# Mutating an antibody Fv against a Streptomyces winged helix-turn-helix protein

The target was a winged helix-turn-helix domain-containing protein from an unclassified Streptomyces.

Target sequence: MPRSLETLLGRPRAQILALLSEPASTTELAHRLNVSPPAVSQHLSVLAAAHLVDRTRHGRHVHYRQSPLGAALHTAQNDPPPHP

Starting Fv, numbered sequentially along each chain: VH: QVQLLESGGKLVKPGGSLRLSCAASGFTFREYAMIWIRQAPGKGLEWISYIFPHRSYKIYADSLMGRFTISRDNAKNSLYLQMNSLRTEDTAVYYCARLDEYEIPGGVVVALFEHWGQGTLVTVSS VL: DIVMTQSPLSLPVTPGEPASISCRSSQSLVDSNGKNFLEWYLQKPGQSPQLLIYLASNRFSGVPDRFSGSGSGTDFTLKISRVEAEDAGVYYCMQSFSRLITFGGGTKVEIK

A model of the two together, with the target as the first chain:
């Protein structure tokens, strides 16, 4: 159960979604995941296109956080699955 | 309108300690990552440490492991660098800078340093 | 770490003449979208660095059009078409491709 979202999204995107329970920038995520900023940007574009993260821009600063859908998906992975 | 002002640089002896400050104004300080970058006399630029706004996550250059501590006080719009066990090779001008993240078409984000303080000189000498 | 190598170390230039500064990286700075994560900064005497160029070729706001950046992969060039007295200082390239940013050693431009 703890890895169900990793199976669905792949490990990097599942990790990014989990970290975005609080806002973060591309640079912070790159450091926390030990990957390049361009790679993080690519993952964030996919997650944003799936409506799992929201992007906020303040002038020349961009940060991301879980959308309501992304938060629900993250929370659901921590609960036992419902019976069919 | 964005202003960054470093202070606290002075002459100290090897093995000593020093705390640098960076006062910020003209922007919402708590929302921005901040960085310390130093420049030894006649040398190039070297990043030292980042501090990120949410969770106050901190990163240090490997060469400084254990000797320097970055911190921030969002209520005072201030960034700090505590330097311990100072060595002669720590002699430098220390700059604080704001990390700006620019998004261009296609979703590409690049980290830039548009705003720097004027720097504060730390001299470590016997 | 990505090593950034600049040449020349010093560049005396007559006002009104062109100048060209080279920067080479130890690794490619191109991402999957073809963008080159290379920046140029100018540090004028007694001042902090100021941003000139980002992503290899984009002039930052307020930077005169006599400054242009070019290059791709590992080899990059900053050109000043007609050097003015206010252009004196040390020019640094910086890579932003890695989470661990690094600067070149600098090129000192002197006006003769």
């Amino acid at each position: 159960m703890p890895r169900s979202l990793e199976t669905l999204l792949g490990r990097p995107r599942a990790q990014i979604l989990a970290l975005l329970s609080e806002p973060a920038s591309t640079t912070e995520l790159a450091h926390r995941l030990n990957v390049s900023p361009p790679a993080v940007s690519q993952h964030l574009s996919v997650l944003a296109a799936a409506h799992l993260v929201d992007r906020t821009r303040h002038g020349r600063h961009v940060h991301y956080r879980q959308s309501p859908l992304g938060a629900a998906l993250h929370t659901a992975q921590n609960d036992p699955p419902p019976h069919p | 309108q964005v202003q960054l002002l470093e202070s606290g640089g002075k002459l100290v002896k090897p093995g000593g300690s020093l705390r640098l400050s960076c006062a910020a104004s003209g922007f919402t300080f708590r929302e921005y990552a901040m960085i310390w970058i130093r420049q030894a006399p006649g040398k190039g630029l070297e990043w030292i440490s980042y501090i990120f706004p949410h969770r106050s996550y901190k990163i240090y250059a490997d060469s400084l492991m254990g000797r320097f501590t970055i911190s921030r006080d969002n209520a005072k719009n201030s960034l700090y660098l505590q330097m311990n066990s100072l060595r002669t090779e720590d002699t430098a001008v220390y700059y604080c800078a704001r990390l700006d993240e620019y998004e261009i078409p296609g979703g590409v984000v690049v980290a830039l340093f548009e705003h720097w303080g004027q720097g504060t000189l730390v001299t470590v000498s016997s | 770490d990505i090593v950034m190598t600049q040449s020349p170390l010093s560049l005396p230039v007559t006002p009104g003449e062109p100048a060209s500064i080279s920067c080479r990286s130890s690794q490619s700075l191109v991402d999957s979208n073809g963008k080159n994560f290379l920046e140029w900064y100018l540090q004028k005497p007694g001042q902090s660095p100021q941003l000139l160029i980002y992503l290899a070729s984009n002039r930052f706001s307020g930077v005169p059009d006599r400054f242009s950046g070019s290059g791709s992969g590992t080899d990059f060039t900053l050109k000043i078409s007609r050097v003015e007295a206010e252009d004196a200082g040390v020019y640094y390239c910086m890579q932003s491709f890695s989470r661990l940013i690094t600067f070149g050693g600098g090129t000192k431009v002197e006006i003769k």

All structures and effects on binding were computed, not measured.

## Trial 1

With VH Tyr50Ser and VH Arg55Lys, the design was predicted to come out behind the starting Fv. VH Arg55 had formed a salt bridge with target Glu28, hydrogen-bonded to the backbone of target Leu19 and rested against target Glu22. Lysine kept the charge but only grazed Glu22, suggesting that arginine's broad guanidinium group mattered. VH Ser50 also lost the tyrosine's faint contact with target His31, so the blame could not be assigned. Both mutations were dropped.

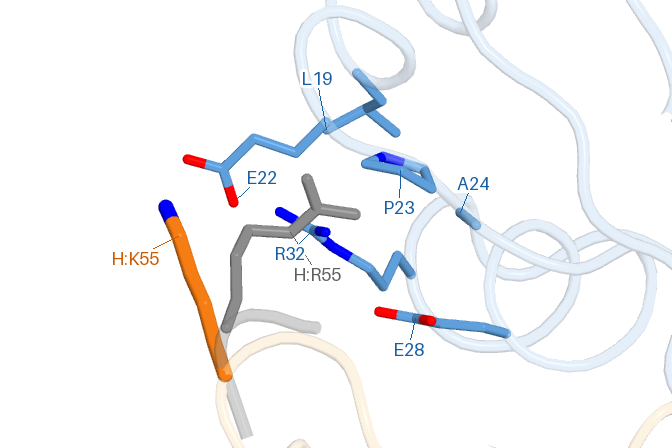
VH Arg55Lys near target Leu19, Glu22 and Glu28, with the old side chain gray, the new one orange and target residues blue. In every panel, a dashed line is a polar contact in that particular model; the description keeps to bonds found in a majority of the models.

## Trial 2

The VH Val108Gly change seemed to help predicted binding, and it became the running best. Valine had made no lasting contact, and glycine only brushed target Ser41. Elsewhere, VH Glu31 reached target His61 and VH Tyr32 engaged target Arg60, while hydrogen bonds to the backbones of target Leu19 and Thr27 were lost. CDR-H3 may have settled differently, but the contacts did not clearly explain the gain.

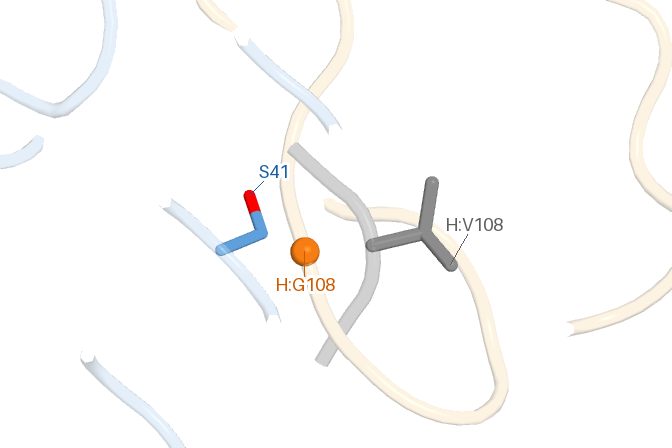
VH Val108Gly beside target Ser41.

## Trial 3

Against the target, VH Asp100Glu with VH Val109Thr made for a better predicted binder, and both were kept. VH Val109 had lain against target Thr26 and Val62. Threonine, similar in shape but bearing a hydroxyl, hydrogen-bonded to Thr26. VH residue 100 left target Arg60 for a light touch on target His61, and the bonds to the target Leu19 and Thr27 backbones returned. The new hydroxyl was a plausible contributor, though it was not tested alone.

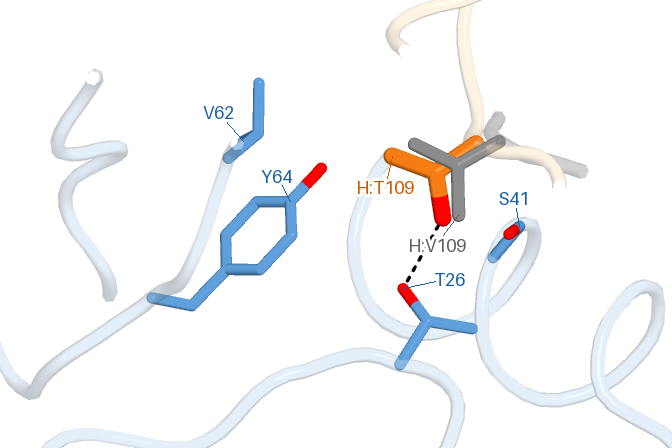
VH Val109Thr among target Thr26, Ser41, Val62 and Tyr64.

## Trial 4

Consider VH Leu99Tyr with VH Glu103Ser. Relative to the running best, predicted affinity was sharply lowered, and neither was kept. VH Glu103 had formed salt bridges with target Arg55 and Arg57 and touched target Val62, whereas serine offered only hydrogen bonds to the arginines. VH Tyr99 kept leucine's packing against target Thr27, hydrogen-bonded to it and reached target His61. Lost charge pairing or a poorly accommodated ring could have outweighed those additions.

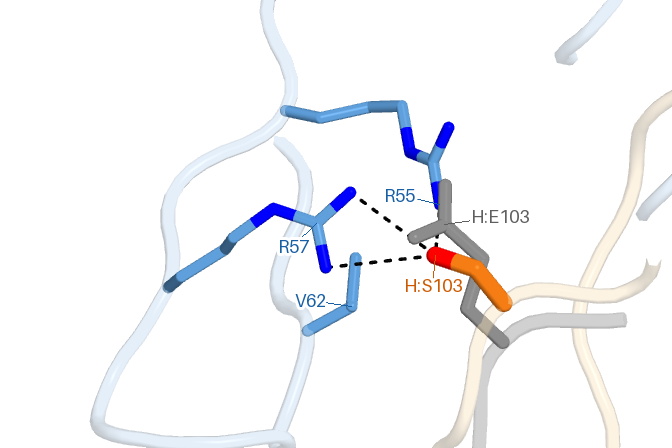
VH Glu103Ser facing target Arg55, Arg57 and Val62.

## Trial 5

Tested alone, VH Glu103Leu was predicted to come out about level with the running best, so glutamate stayed. Leucine gave up the salt bridges and simply leaned on target Arg55. Either that packing compensated, or the charge pairs were worth little, as is common on exposed surfaces. This cast some suspicion on VH Tyr99 in the previous trial, although serine cannot pack as leucine does.

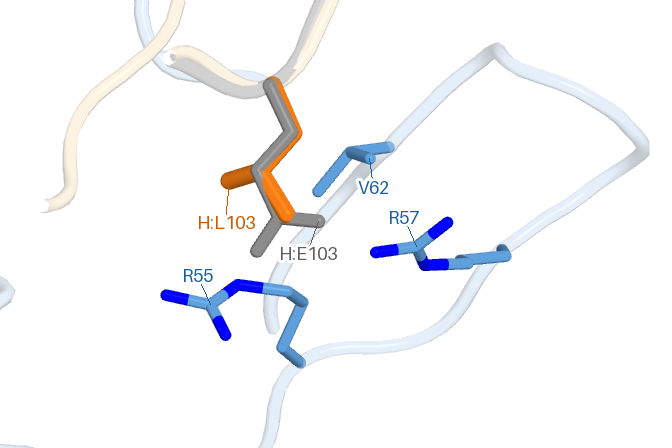
VH Glu103Leu facing target Arg55, Arg57 and Val62.

## Trial 6

The VH Phe52Trp and VL Ser32His changes seemed to do little to predicted binding and were not retained. Tryptophan covered target Thr27, Glu28 and His31 as phenylalanine had, adding a hydrogen bond to Thr27. VL His32 replaced serine's hydrogen bond to target Gln42 with packing. The target helix apparently accepted either aromatic ring, though opposing effects of the two mutations might have cancelled.

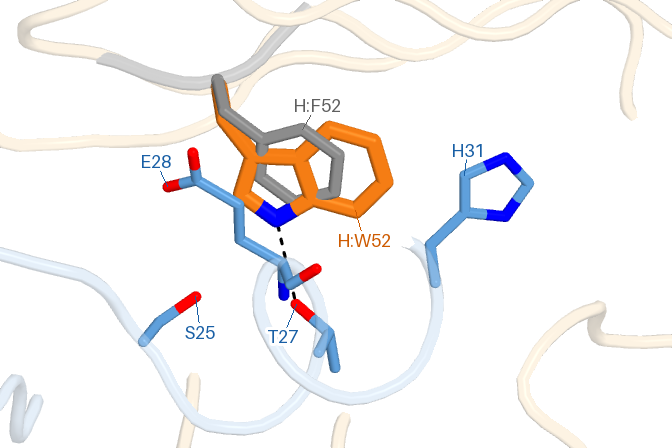
VH Phe52Trp against target Thr27, Glu28 and His31.

## Trial 7

VH Arg55Met with VL Phe37Met made for a far worse predicted binder, and the pair was discarded. VH Met55 lay against target Leu19 and Arg32 but could supply neither arginine's salt bridge to target Glu28 nor its bond to the target backbone. VL Met37 still met target Pro38 and also touched target Ser36. The whole pose shifted, and VH Ile59 lost target His31. Losing a polar anchor could explain the movement, but either mutation may have contributed.

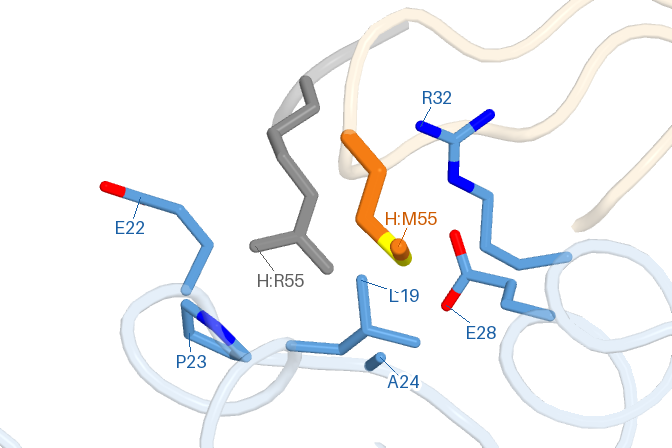
VH Arg55Met among target Leu19, Glu22, Glu28 and Arg32.

## Trial 8

A design carrying VL Ser32Glu and VL Phe60Trp was expected to finish roughly level with the running best, which stood. VL Glu32 preserved the hydrogen bond to target Gln42 and added packing, while tryptophan firmed up a glancing contact with target Arg60. Both partners have long, flexible side chains, so additional contact with them may have been worth little.

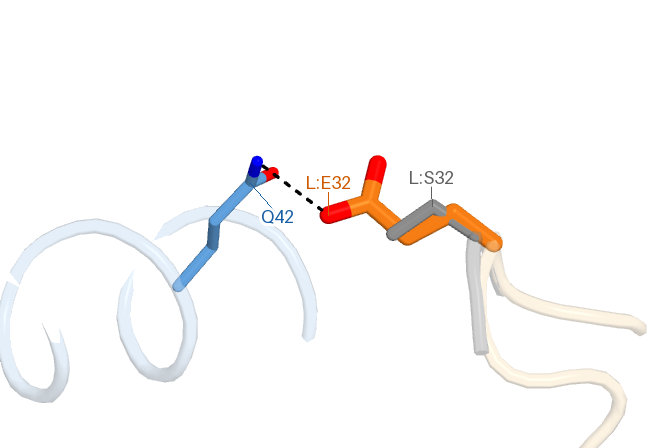
VL Ser32Glu beside target Gln42.

## Trial 9

The VH Ile104Glu and VL Arg99Leu changes seemed to hurt predicted binding badly, and both were dropped. The variant could not be placed reliably on the target, so its contacts were unknown. VH Ile104 had made no persistent contact, whereas VL Arg99 had stretched across target Ala30, His31 and Asn34, hydrogen-bonding to His31 through its own backbone and to Asn34 through its side chain. Losing the arginine was the more obvious suspect, but a new charge could also have disturbed CDR-H3.

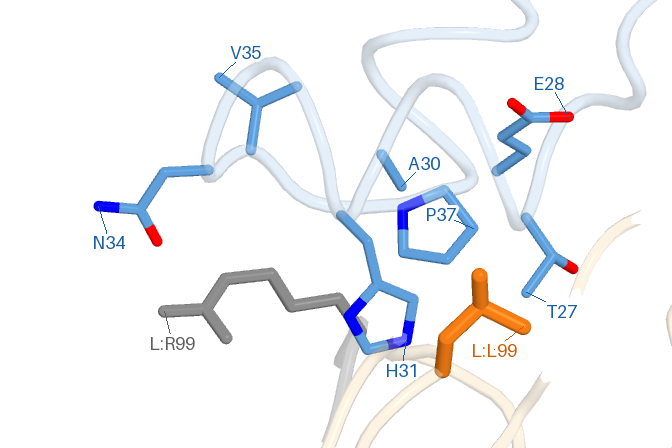
VL Arg99Leu, overlaid on the earlier design's pose, near target Ala30, His31 and Asn34.

## Trial 10

Take VH Arg55Leu on its own. Predicted affinity was lowered relative to the running best, and arginine stayed. Leucine merely skimmed target Glu22 and Arg32, with no bond to target Glu28 or the target Leu19 backbone. This isolated the position. Together with the lysine and methionine variants, it suggested that the site favored arginine's combination of reach, charge and hydrogen-bond donors, despite the like charge of target Arg32 nearby.

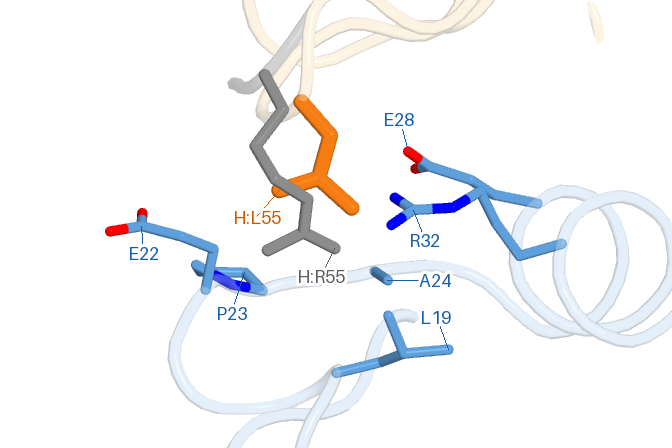
VH Arg55Leu among target Leu19, Glu22, Glu28 and Arg32.

## Trial 11

With VH Tyr57Arg and VH Leu99Phe, the design was predicted to fall behind the running best and was set aside. VH Tyr57 had rested on target Glu28 and Arg32. Arginine kept only the Arg32 contact, bringing positive charges together, and neighboring VH Arg55 lost its hold on target Leu19 and Glu22. VH Phe99 met target Thr27 as leucine had. Repulsion was a reasonable explanation, though this was also another setback involving a ring at VH position 99.

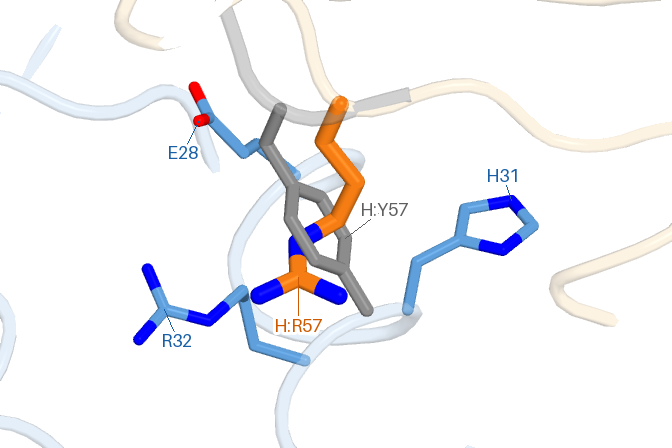
VH Tyr57Arg near target Glu28, His31 and Arg32.

## Trial 12

The VH Gly108Leu and VL Phe37Tyr changes seemed to improve predicted binding, and both entered the running best. Leucine settled against target Ser41, which glycine had only brushed, while tyrosine preserved the ring contact with target Pro38. The CDR-H3 backbone gained hydrogen bonds from VH Glu103, Gly106 and Gly107 to target Arg60, Ser45 and Arg55, respectively. The VH Glu103 salt bridge to target Arg55 and the VL Ser32 bond to target Gln42 were lost.

A better-seated loop may explain the gain, although neither mutation was isolated. Small size was evidently not required at VH position 108. Perhaps glycine and leucine both allowed a conformation that beta-branched valine resisted.

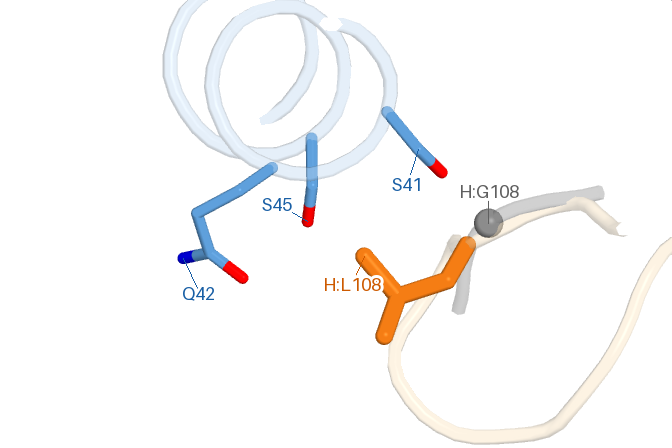
VH Gly108Leu beside target Ser41, Gln42 and Ser45.

## Trial 13

Against the target, VH Tyr32Leu with VL Leu100Lys made for a much weaker predicted binder, and neither was kept. VH Leu32 still touched target His61, and VL Lys100 lost only a marginal contact with target His31. Farther off, VH Glu101 lost its hydrogen bond to target Ser25 and VH Tyr102 its bond to target Arg60. The local contacts did not explain so large a drop, but the original residues may have helped support CDR-H3.

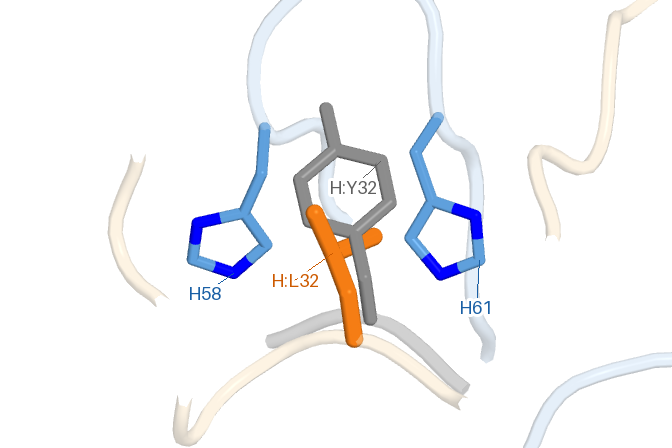
VH Tyr32Leu near target His58 and His61.

## Trial 14

Consider VH Phe52Ser. Modelled affinity fell relative to the running best, so phenylalanine remained. Its ring had spanned target Thr27, Glu28 and His31, whereas serine scarcely reached Glu28. VH Leu99 also lost target Thr27, and new hydrogen bonds elsewhere did not compensate. Given the apparent tolerance for tryptophan, this helix face seemed to favor broad aromatic cover.

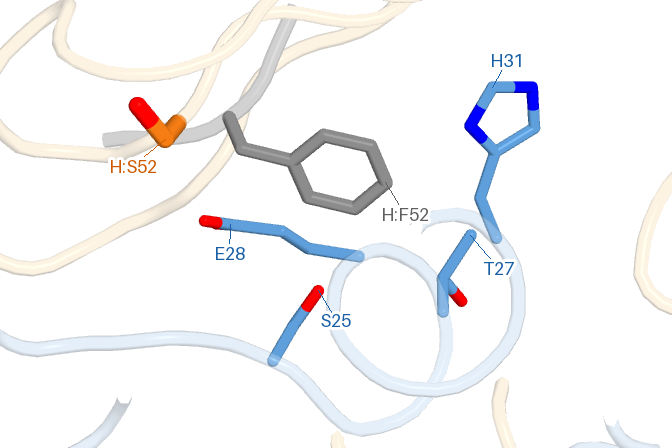
VH Phe52Ser against target Thr27, Glu28 and His31.

## Trial 15

Tested together, VH Tyr102Leu and VL Arg99Pro were predicted to land far behind the running best and were dropped. VH Leu102 still lay against target Arg60 but lacked tyrosine's hydrogen bond. Proline retained packing with target Ala30, His31 and Pro37 but lost the hydrogen bonds to target His31 and Asn34, consistent with having neither a backbone NH nor a polar side chain. Packing alone seemed insufficient at one or both sites.

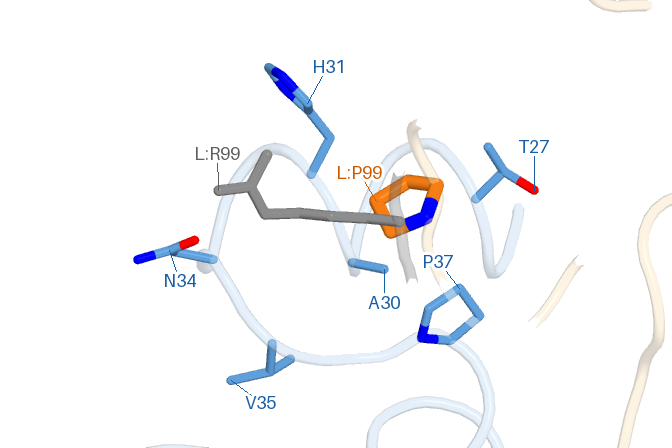
VL Arg99Pro near target Ala30, His31, Asn34 and Pro37.

## The final design

The best design came from trial 12 and differed from the start by VH Asp100Glu, VH Val108Leu, VH Val109Thr and VL Phe37Tyr. It was predicted to bind far better than the starting Fv, with a confidently modelled interface.

Final sequence: VH: QVQLLESGGKLVKPGGSLRLSCAASGFTFREYAMIWIRQAPGKGLEWISYIFPHRSYKIYADSLMGRFTISRDNAKNSLYLQMNSLRTEDTAVYYCARLEEYEIPGGLTVALFEHWGQGTLVTVSS VL: DIVMTQSPLSLPVTPGEPASISCRSSQSLVDSNGKNYLEWYLQKPGQSPQLLIYLASNRFSGVPDRFSGSGSGTDFTLKISRVEAEDAGVYYCMQSFSRLITFGGGTKVEIK

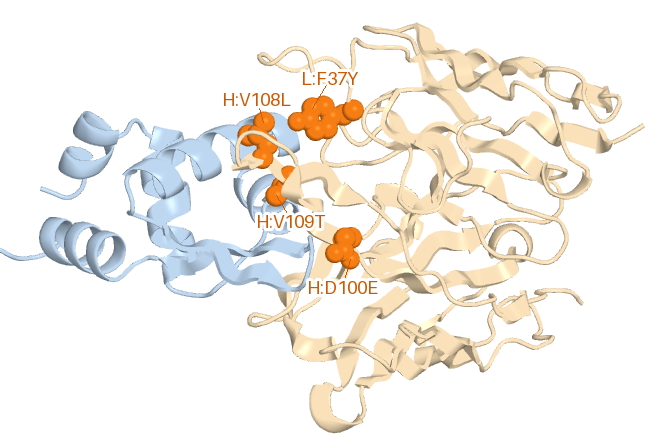
The final complex, with the target pale blue, the binder pale orange and side chains that differ from the start as orange spheres.

## What this target wants from a binder

Around the target helix bearing Thr27, Glu28 and His31, the predictions favored an aromatic ring at VH 52 and arginine at VH 55, each supported by a single mutation. Paired mutations pointed less firmly to leucine at VH 99, tyrosine at VH 57 and arginine at VL 99, the last reaching target Asn34.

Every predicted gain involved CDR-H3. The favored loop had glutamate at VH 100 against target His61, leucine at VH 108 against target Ser41 and threonine at VH 109 bonded to target Thr26. It retained VH Glu101 on target Ser25 and Thr27 and VH Tyr102 on target Arg60, while a ring at VL 37 covered target Pro38. VH 103 did not need its charge when leucine was tried, and larger residues at VL 32 and VL 60 brought no evident benefit.

The predictions argued against shrinking VH 52 or replacing VH Arg55. On the weaker evidence of pairs, they also disfavored rings at VH 99, positive charge at VH 57 or VL 100, negative charge at VH 104, and exchanging VH Tyr32, VH Tyr102 or VL Arg99 for purely nonpolar residues.